The target is hydrogenase maturation factor HypA from Planctomycetia.

Target sequence: MHELSIALAILDAASEEAARLDGARVLAIHLRFGPLSGVVEEALRSAFELAREGTPFGETSLVFEAVPLVAFCPSCDAERPVASIRHLRCAECGGPASHVVRGRELEVVALEVEP

Starting nanobody, numbered sequentially along its chain: QVQLVESGGGLVQAGGSLRLSCAASGNLYGVLSMGWYRQTPGSQRELVATIDSDYFGEAGNTNYVDSVKGRFTISGDNAKNTVYLQMSSLKPEDTAVYYCNLEQRDLRTGLRISYWGQGTQVTVSS

Co-folded model of the target and the binder:
């Protein structure tokens, strides 16, 4: 349900861009997707396959561009990768991270087209 | 909208040469790079060569897959919006469909749009 609504929004965005490209055939949609986005990759992929049926995007691929989980470490005074979403600790020093910097992304970032 | 017109493929004997051309037309503002990829049946497309566009640079950075270094040269003609792939010392393993690719940033949306040509066959006989 949640993932299907996201899949439909992805297709709406691609449809708007395809219309601007004079109906160019969309081969792939690239989605930036992080561990804290609130969705499961396989569920979103399944929802996308369902949502694309009967549309001009019936053959369109969904391609995920990985976004690492990065948080600010006050001890390092720097942005640092963290080990897991359950334990926001700096991978370098082991100290607690103060806030997430990257990892919540869920956005269309590129299209592959055949004009 | 962008259009790509590829030419120059064909049949050539091993050790021979070919020059591929890809002419771009349409709205070319925001072009990030152009390049050549190749594909054999049953495989994914692989990078052959790219040439990046700088904001103000006349010559862009080039990149080649290791198997073609020293044999293939990518170049551009900005006046004609055309990219060339000069292929020399061709080998049977270079046989593939060669695709032109153009990467552009859509200024309205910020999206990267990747355009693919129809492809041109290169066949290298032994």
């Amino acid at each position: 349900m949640h993932e299907l609504s996201i899949a439909l929004a992805i297709l709406d965005a691609a449809s708007e861009e395809a219309a601007r490209l004079d109906g160019a055939r969309v081969l792939a949609i690239h989605l930036r997707f992080g561990p804290l986005s609130g969705v499961v990759e396989e569920a979103l992929r399944s929802a996308f396959e369902l949502a694309r049926e009967g549309t001009p995007f019936g053959e369109t691929s969904l391609v995920f561009e990985a976004v690492p989980l990065v948080a600010f470490c006050p001890s390092c005074d720097a942005e640092r990768p963290v080990a897991s979403i359950r334990h926001l600790r700096c991978a370098e020093c082991g100290g607690p991270a103060s806030h997430v910097v990257r990892g919540r992304e869920l956005e269309v970032v590129a299209l592959e087209v055949e004009p | 909208q962008v259009q790509l017109v590829e030419s120059g493929g064909g049949l050539v004997q091993a050790g021979g040469s070919l020059r591929l051309s890809c002419a771009a037309s349409g709205n070319l503002y925001g072009v990030l790079s152009m390049g050549w990829y190749r594909q054999t049946p049953g495989s994914q497309r692989e990078l052959v060569a790219t040439i990046d566009s700088d904001y103000f640079g006349e010559a862009g950075n080039t990149n080649y897959v290791d198997s073609v270094k020293g044999r293939f040269t990518i170049s551009g003609d900005n006046a004609k919006n055309t990219v060339y792939l000069q292929m020399s010392s061709l080998k049977p393993e270079d046989t593939a469909v060669y695709y032109c690719n153009l990467e552009q940033r859509d200024l309205r949306t910020g999206l990267r749009i990747s355009y693919w040509g129809q492809g041109t066959q290169v066949t290298v006989s032994s």

Every structure and outcome here is computed, and none is measured.

## Design 1

What is the predicted consequence of the binder replacement L111I for target engagement?

Result: Probably stronger engagement, so this becomes the incumbent, the best design so far. In CDR3, the binder's L111 rests against target E17, V108 and V109, whereas isoleucine touches E17 and A110. Binder D106 and T109 also gain contacts with target E17, the latter a hydrogen bond. Branching nearer the backbone may seat the loop better.

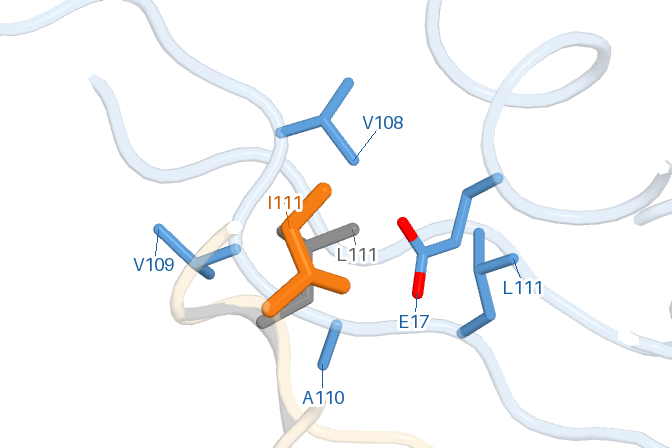
L111I, with the old side chain gray, the new one orange, and target E17 and V108 to L111 blue. Only one of the repeated predictions is pictured each time, with dashes for its possible hydrogen bonds; the text goes by what most predictions agree on, which may be fewer bonds.

## Design 2

Does I111M + Y115F bring about stronger predicted binding than the incumbent's?

Result: No, predicted binding weakens. The binder adopts a different pose, in which position 111 loses target E17 and A110, and CDR3 position 115 loses target V113 and P115. Both replacements remain hydrophobic, so that property alone seems insufficient.

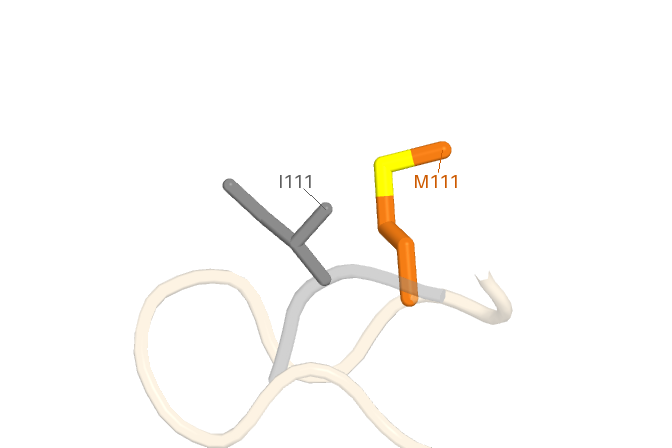
I111M, with the old binder laid onto the new pose and no target residue near enough to draw.

## Design 3

Is I111V + R112N expected to make this a better binder?

Result: No, a far worse one, with no reliable placement on the target. The incumbent's R112, in CDR3, forms a salt bridge with target E65 and backbone hydrogen bonds with target V109 and L111. Asparagine lacks the charge for that bridge, but the smaller valine at 111 may also contribute.

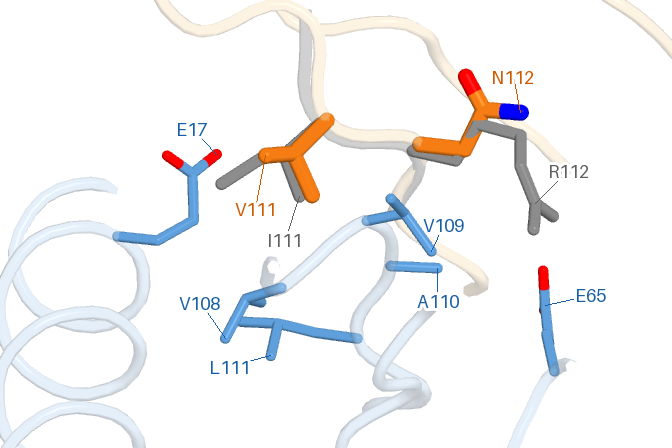
I111V + R112N laid onto the earlier pose, beside target E17, E65 and V108 to L111.

## Design 4

If D106G + S114D were the only difference from the incumbent, would predicted binding remain the same?

Result: No, it would fall sharply, and the binder's position becomes uncertain. In the incumbent's CDR3, D106 touches target E17, while S114 pairs its backbone with target L111 and V113 and lies against E112. Aspartate could repel that glutamate, and glycine could loosen the loop.

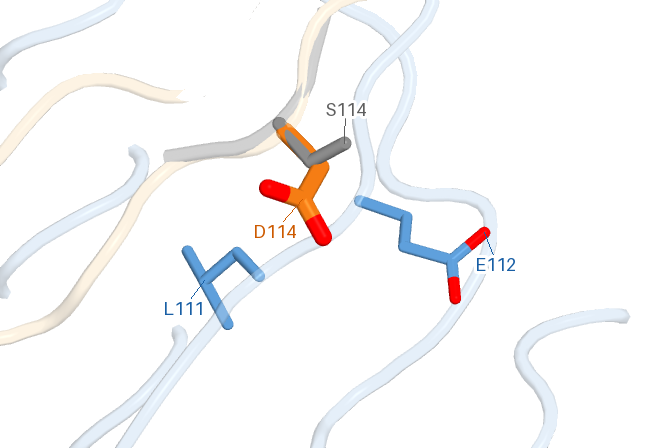
S114D beside target L111 and E112.

## Design 5

Could you say whether D106E + T109G is predicted to favor binding?

Result: No, it is unfavorable. The longer binder E106 forms a salt bridge with target R20, though it remains near the like-charged E17. Glycine at CDR3 position 109 loses threonine's hydrogen bond to target E17, a loss that may outweigh the bridge.

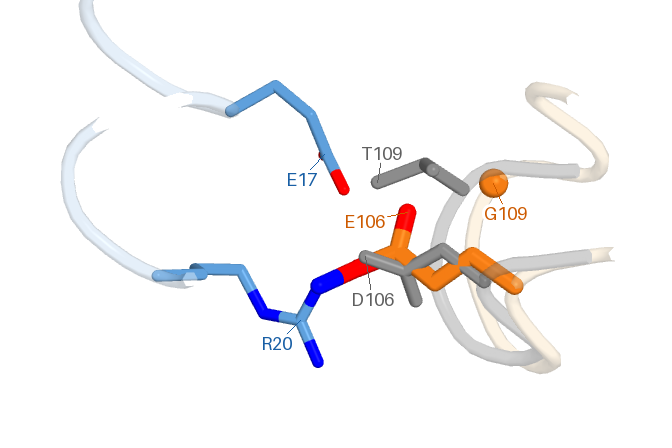
D106E + T109G beside target E17 and R20.

## Design 6

How does predicted binding shift, if at all, with R108P?

Result: It hardly shifts, and the incumbent stays. Binder R108, in CDR3, sits near the similarly positive target R20. Proline removes that pairing and touches R20, while binder T109 settles against target E17 and R20. These apparent gains bring no clear benefit.

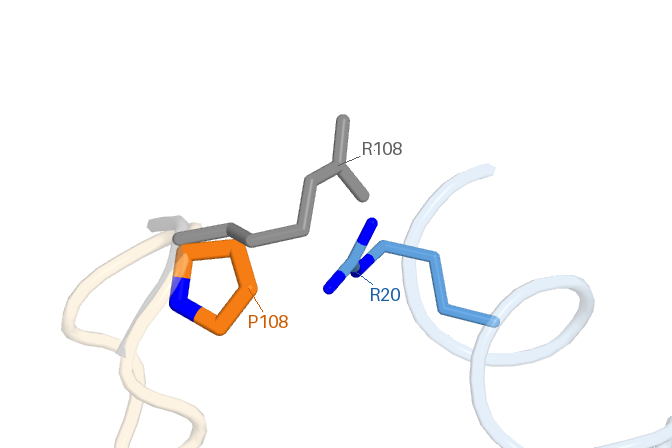
R108P beside target R20.

## Design 7

What would I113M be expected to do to target engagement?

Result: Probably much weaker engagement, with no dependable pose. The binder's I113, in CDR3, fits among target E17, L21, L111 and V113, bridging a helix and a strand. Methionine is also hydrophobic but longer and more flexible, which suggests that this site needs isoleucine's compact, branched shape.

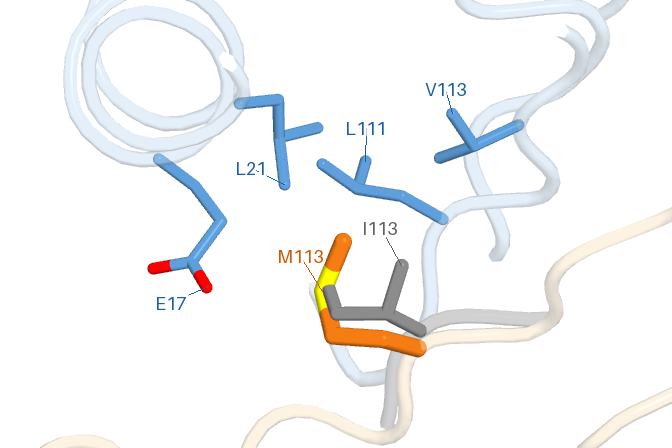
I113M among target E17, L21, L111 and V113.

## Design 8

Does F56P + S114M give stronger modelled binding than the incumbent?

Result: Yes, modelled binding is stronger, and both replacements are carried forward. Binder M114 keeps serine's backbone bonds and its contact with target E112, and also reaches target H30. The binder's framework Q1 now rests on target L21. Position 56, in CDR2, makes no lasting contact before or after, so methionine is the likelier cause, though it is not tested alone.

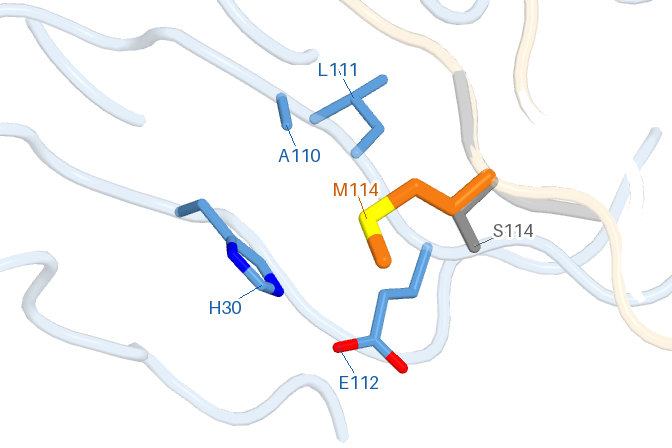
S114M beside target H30, A110, L111 and E112.

## Design 9

Does I111R + M114N make a better binder in the predictions?

Result: No, a much worse one, without a trustworthy pose. The incumbent's I111 lies against target E17 and A110, and its M114 against H30 and E112. Making both side chains polar may spoil that packing, even though arginine could in principle pair with target E17.

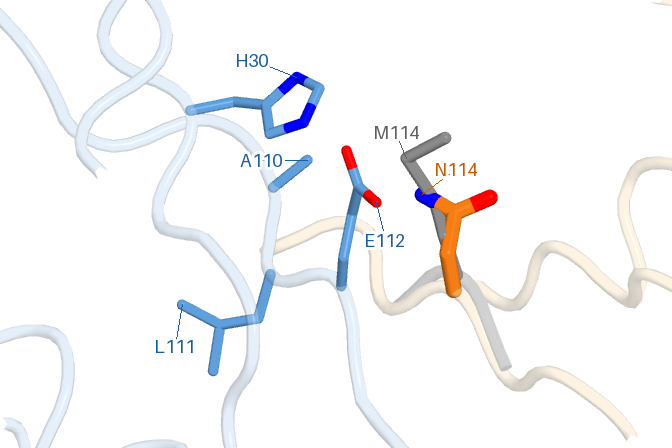
M114N laid onto the earlier pose, beside target H30, A110, L111 and E112.

## Design 10

With D106G + I111D as the only difference, would computed binding stay the same?

Result: No, it would drop steeply, leaving no credible pose. In the current incumbent, D106 forms a salt bridge with target R20, which glycine cannot make. Aspartate at binder 111 would also put a negative charge near target E17. Either could be responsible.

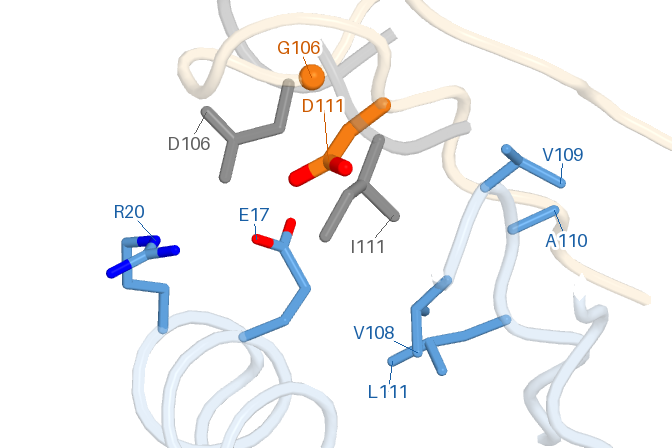
D106G + I111D laid onto the earlier pose, beside target E17, R20 and V108 to L111.

## Design 11

Is T109Q + M114W predicted to be a favorable change?

Result: No, it is strongly unfavorable, and the binder finds no convincing placement. Glutamine may be too long to reproduce binder T109's hydrogen bond to target E17, and tryptophan too bulky for M114's place against target H30 and E112. Their effects cannot be separated.

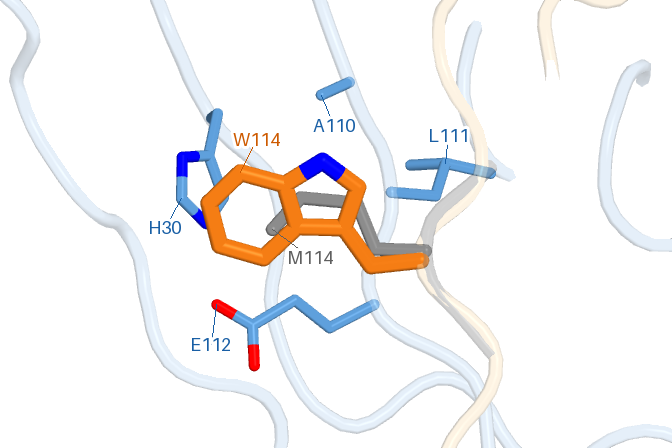
M114W beside target H30, A110, L111 and E112.

## Design 12

Which way, if any, does M114T move predicted binding?

Result: It shifts downward. Binder T114 retains the backbone bonds to target L111 and V113 and the contact with E112, but no longer reaches H30. A shorter, more polar side chain probably packs less well on this face of the target's sheet.

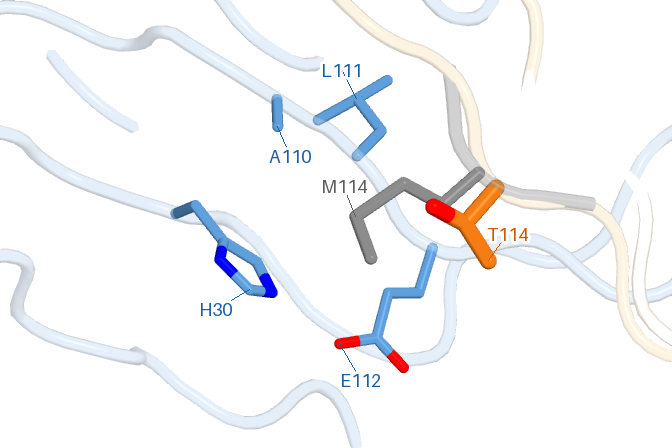
M114T beside target H30, A110, L111 and E112.

## Design 13

What consequence is predicted for target engagement with T109N?

Result: Probably weaker engagement. Asparagine, like threonine, hydrogen-bonds to target E17. However, binder D106 loses its salt bridge with target R20, and binder I111 loses contact with target E17. Threonine may therefore help position the surrounding loop as well as supply a bond.

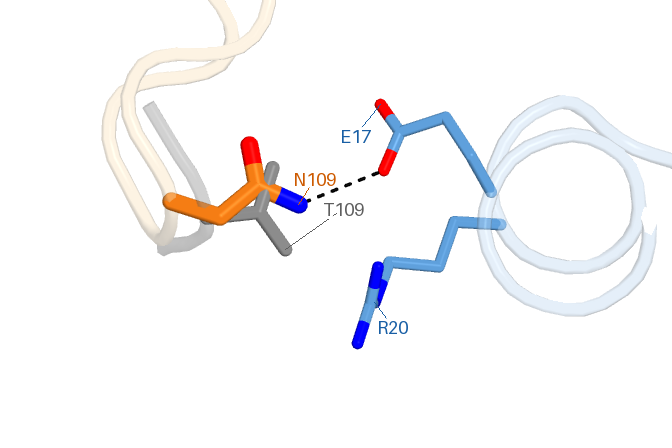
T109N beside target E17 and R20.

## Design 14

Does R108L lead to stronger predicted binding than the incumbent's?

Result: No, predicted binding roughly matches the incumbent, which is retained. Binder R108 touches target R20 despite their shared charge, and leucine keeps the contact without the charge. As with proline, little changes, suggesting that this repulsion costs little.

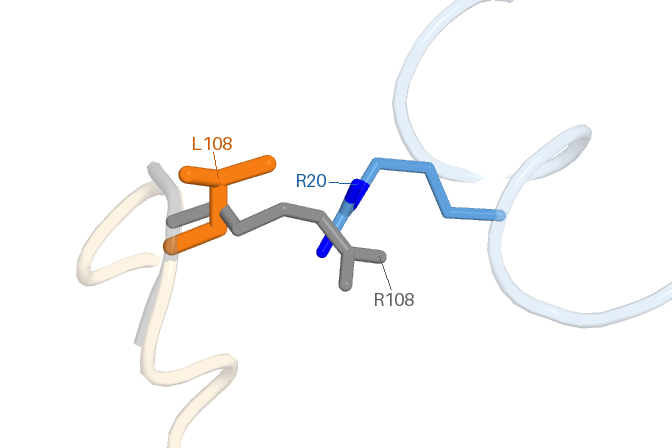
R108L beside target R20.

## Design 15

Is the binder expected to be better with I111W?

Result: No, it is about the same, so isoleucine stays. Tryptophan extends beyond target E17 and A110 to A13, A14, V108, V109 and L111. Binder T109 adds packing against target E17 and R20, while binder Q1 leaves target L21. There is evidently room for a large ring, but the contacts do not explain why it brings no gain.

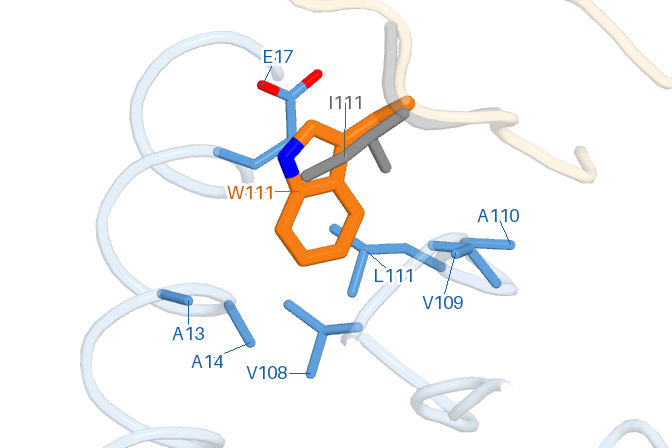
I111W among target A13, A14, E17 and V108 to L111.

## Design 16

If only D106Y + R108N changed, would modelled binding hold steady?

Result: No, it would decrease greatly, and no pose stands out. Both original binder residues meet target R20, D106 through a salt bridge that tyrosine cannot form. Since position 108 tolerates proline and leucine, suspicion falls on D106Y, without proof.

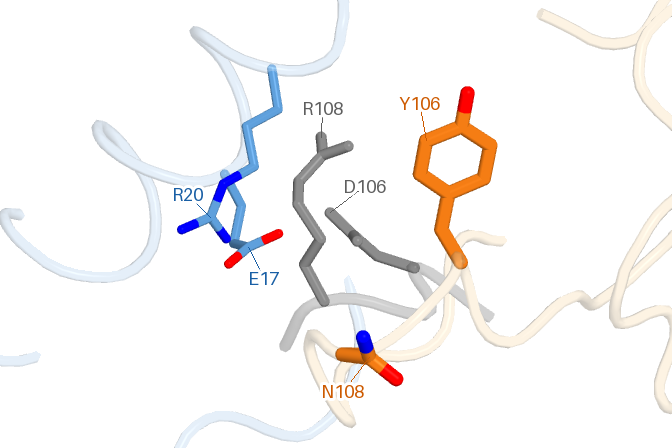
D106Y + R108N beside target E17 and R20.

## Design 17

Would you expect M114I + Y115W to favor binding?

Result: Yes, it is predicted to be favorable, and both replacements are kept. Binder I114 preserves the backbone bonds and the contact with target E112 but gives up H30. Binder W115 keeps tyrosine's contacts with target V113 and P115 and adds L21 and A24. The larger ring's hydrophobic packing plausibly drives the gain, although neither replacement is isolated.

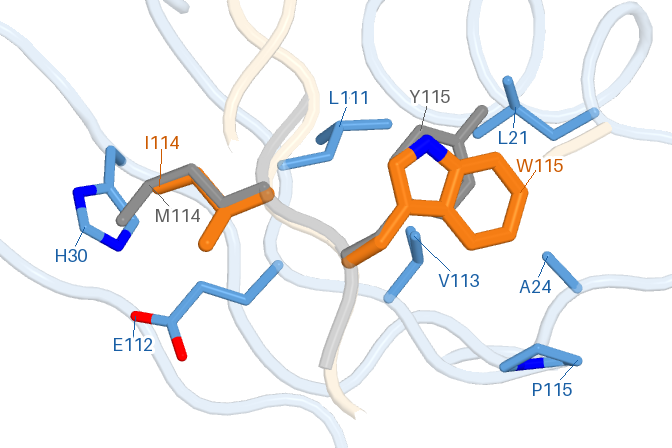
M114I + Y115W beside target L21, A24, H30, L111, E112, V113 and P115.

## What this target wants

The best design overall carries F56P + L111I + S114I + Y115W. Its predicted binding is far better than the starting nanobody's, with moderate confidence in the modelled interface.

Final sequence: QVQLVESGGGLVQAGGSLRLSCAASGNLYGVLSMGWYRQTPGSQRELVATIDSDYPGEAGNTNYVDSVKGRFTISGDNAKNTVYLQMSSLKPEDTAVYYCNLEQRDLRTGIRIIWWGQGTQVTVSS

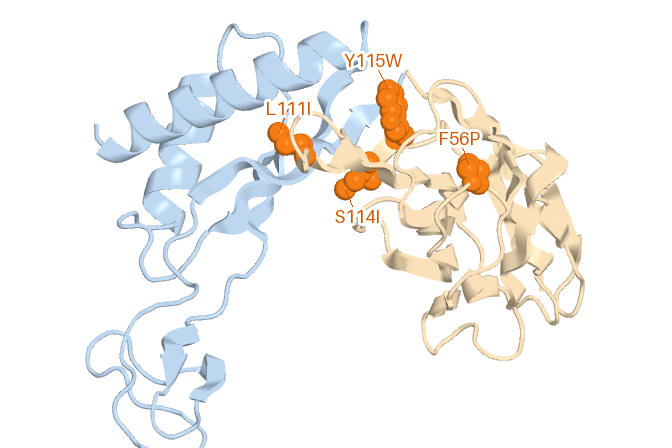
The final complex, with the target pale blue, the binder pale orange, and side chains that differ from the start as orange spheres.

The predictions favor a CDR3 that runs alongside the target's strand, with binder R112, I114 and framework W116 making backbone hydrogen bonds to target V109, L111 and V113. Along this stretch, they favor isoleucine at binder 113 and, less certainly, arginine at 112 facing target E65. Binder 111 suits isoleucine or tryptophan. The best designs carry methionine or isoleucine at 114, and the final one has tryptophan at 115, covering target L21, A24, V113 and P115.

Against the target's helix, the predictions favor binder T109 bonding to target E17 and an acidic residue at binder 106 near target R20. Binder 108 is permissive.

The single replacements to avoid are I113M, M114T and T109N. Charged residues at binder 111, aspartate, asparagine or tryptophan at 114, and loss of the charge at 106 or 112 also accompany large predicted losses, though only in combination with other replacements.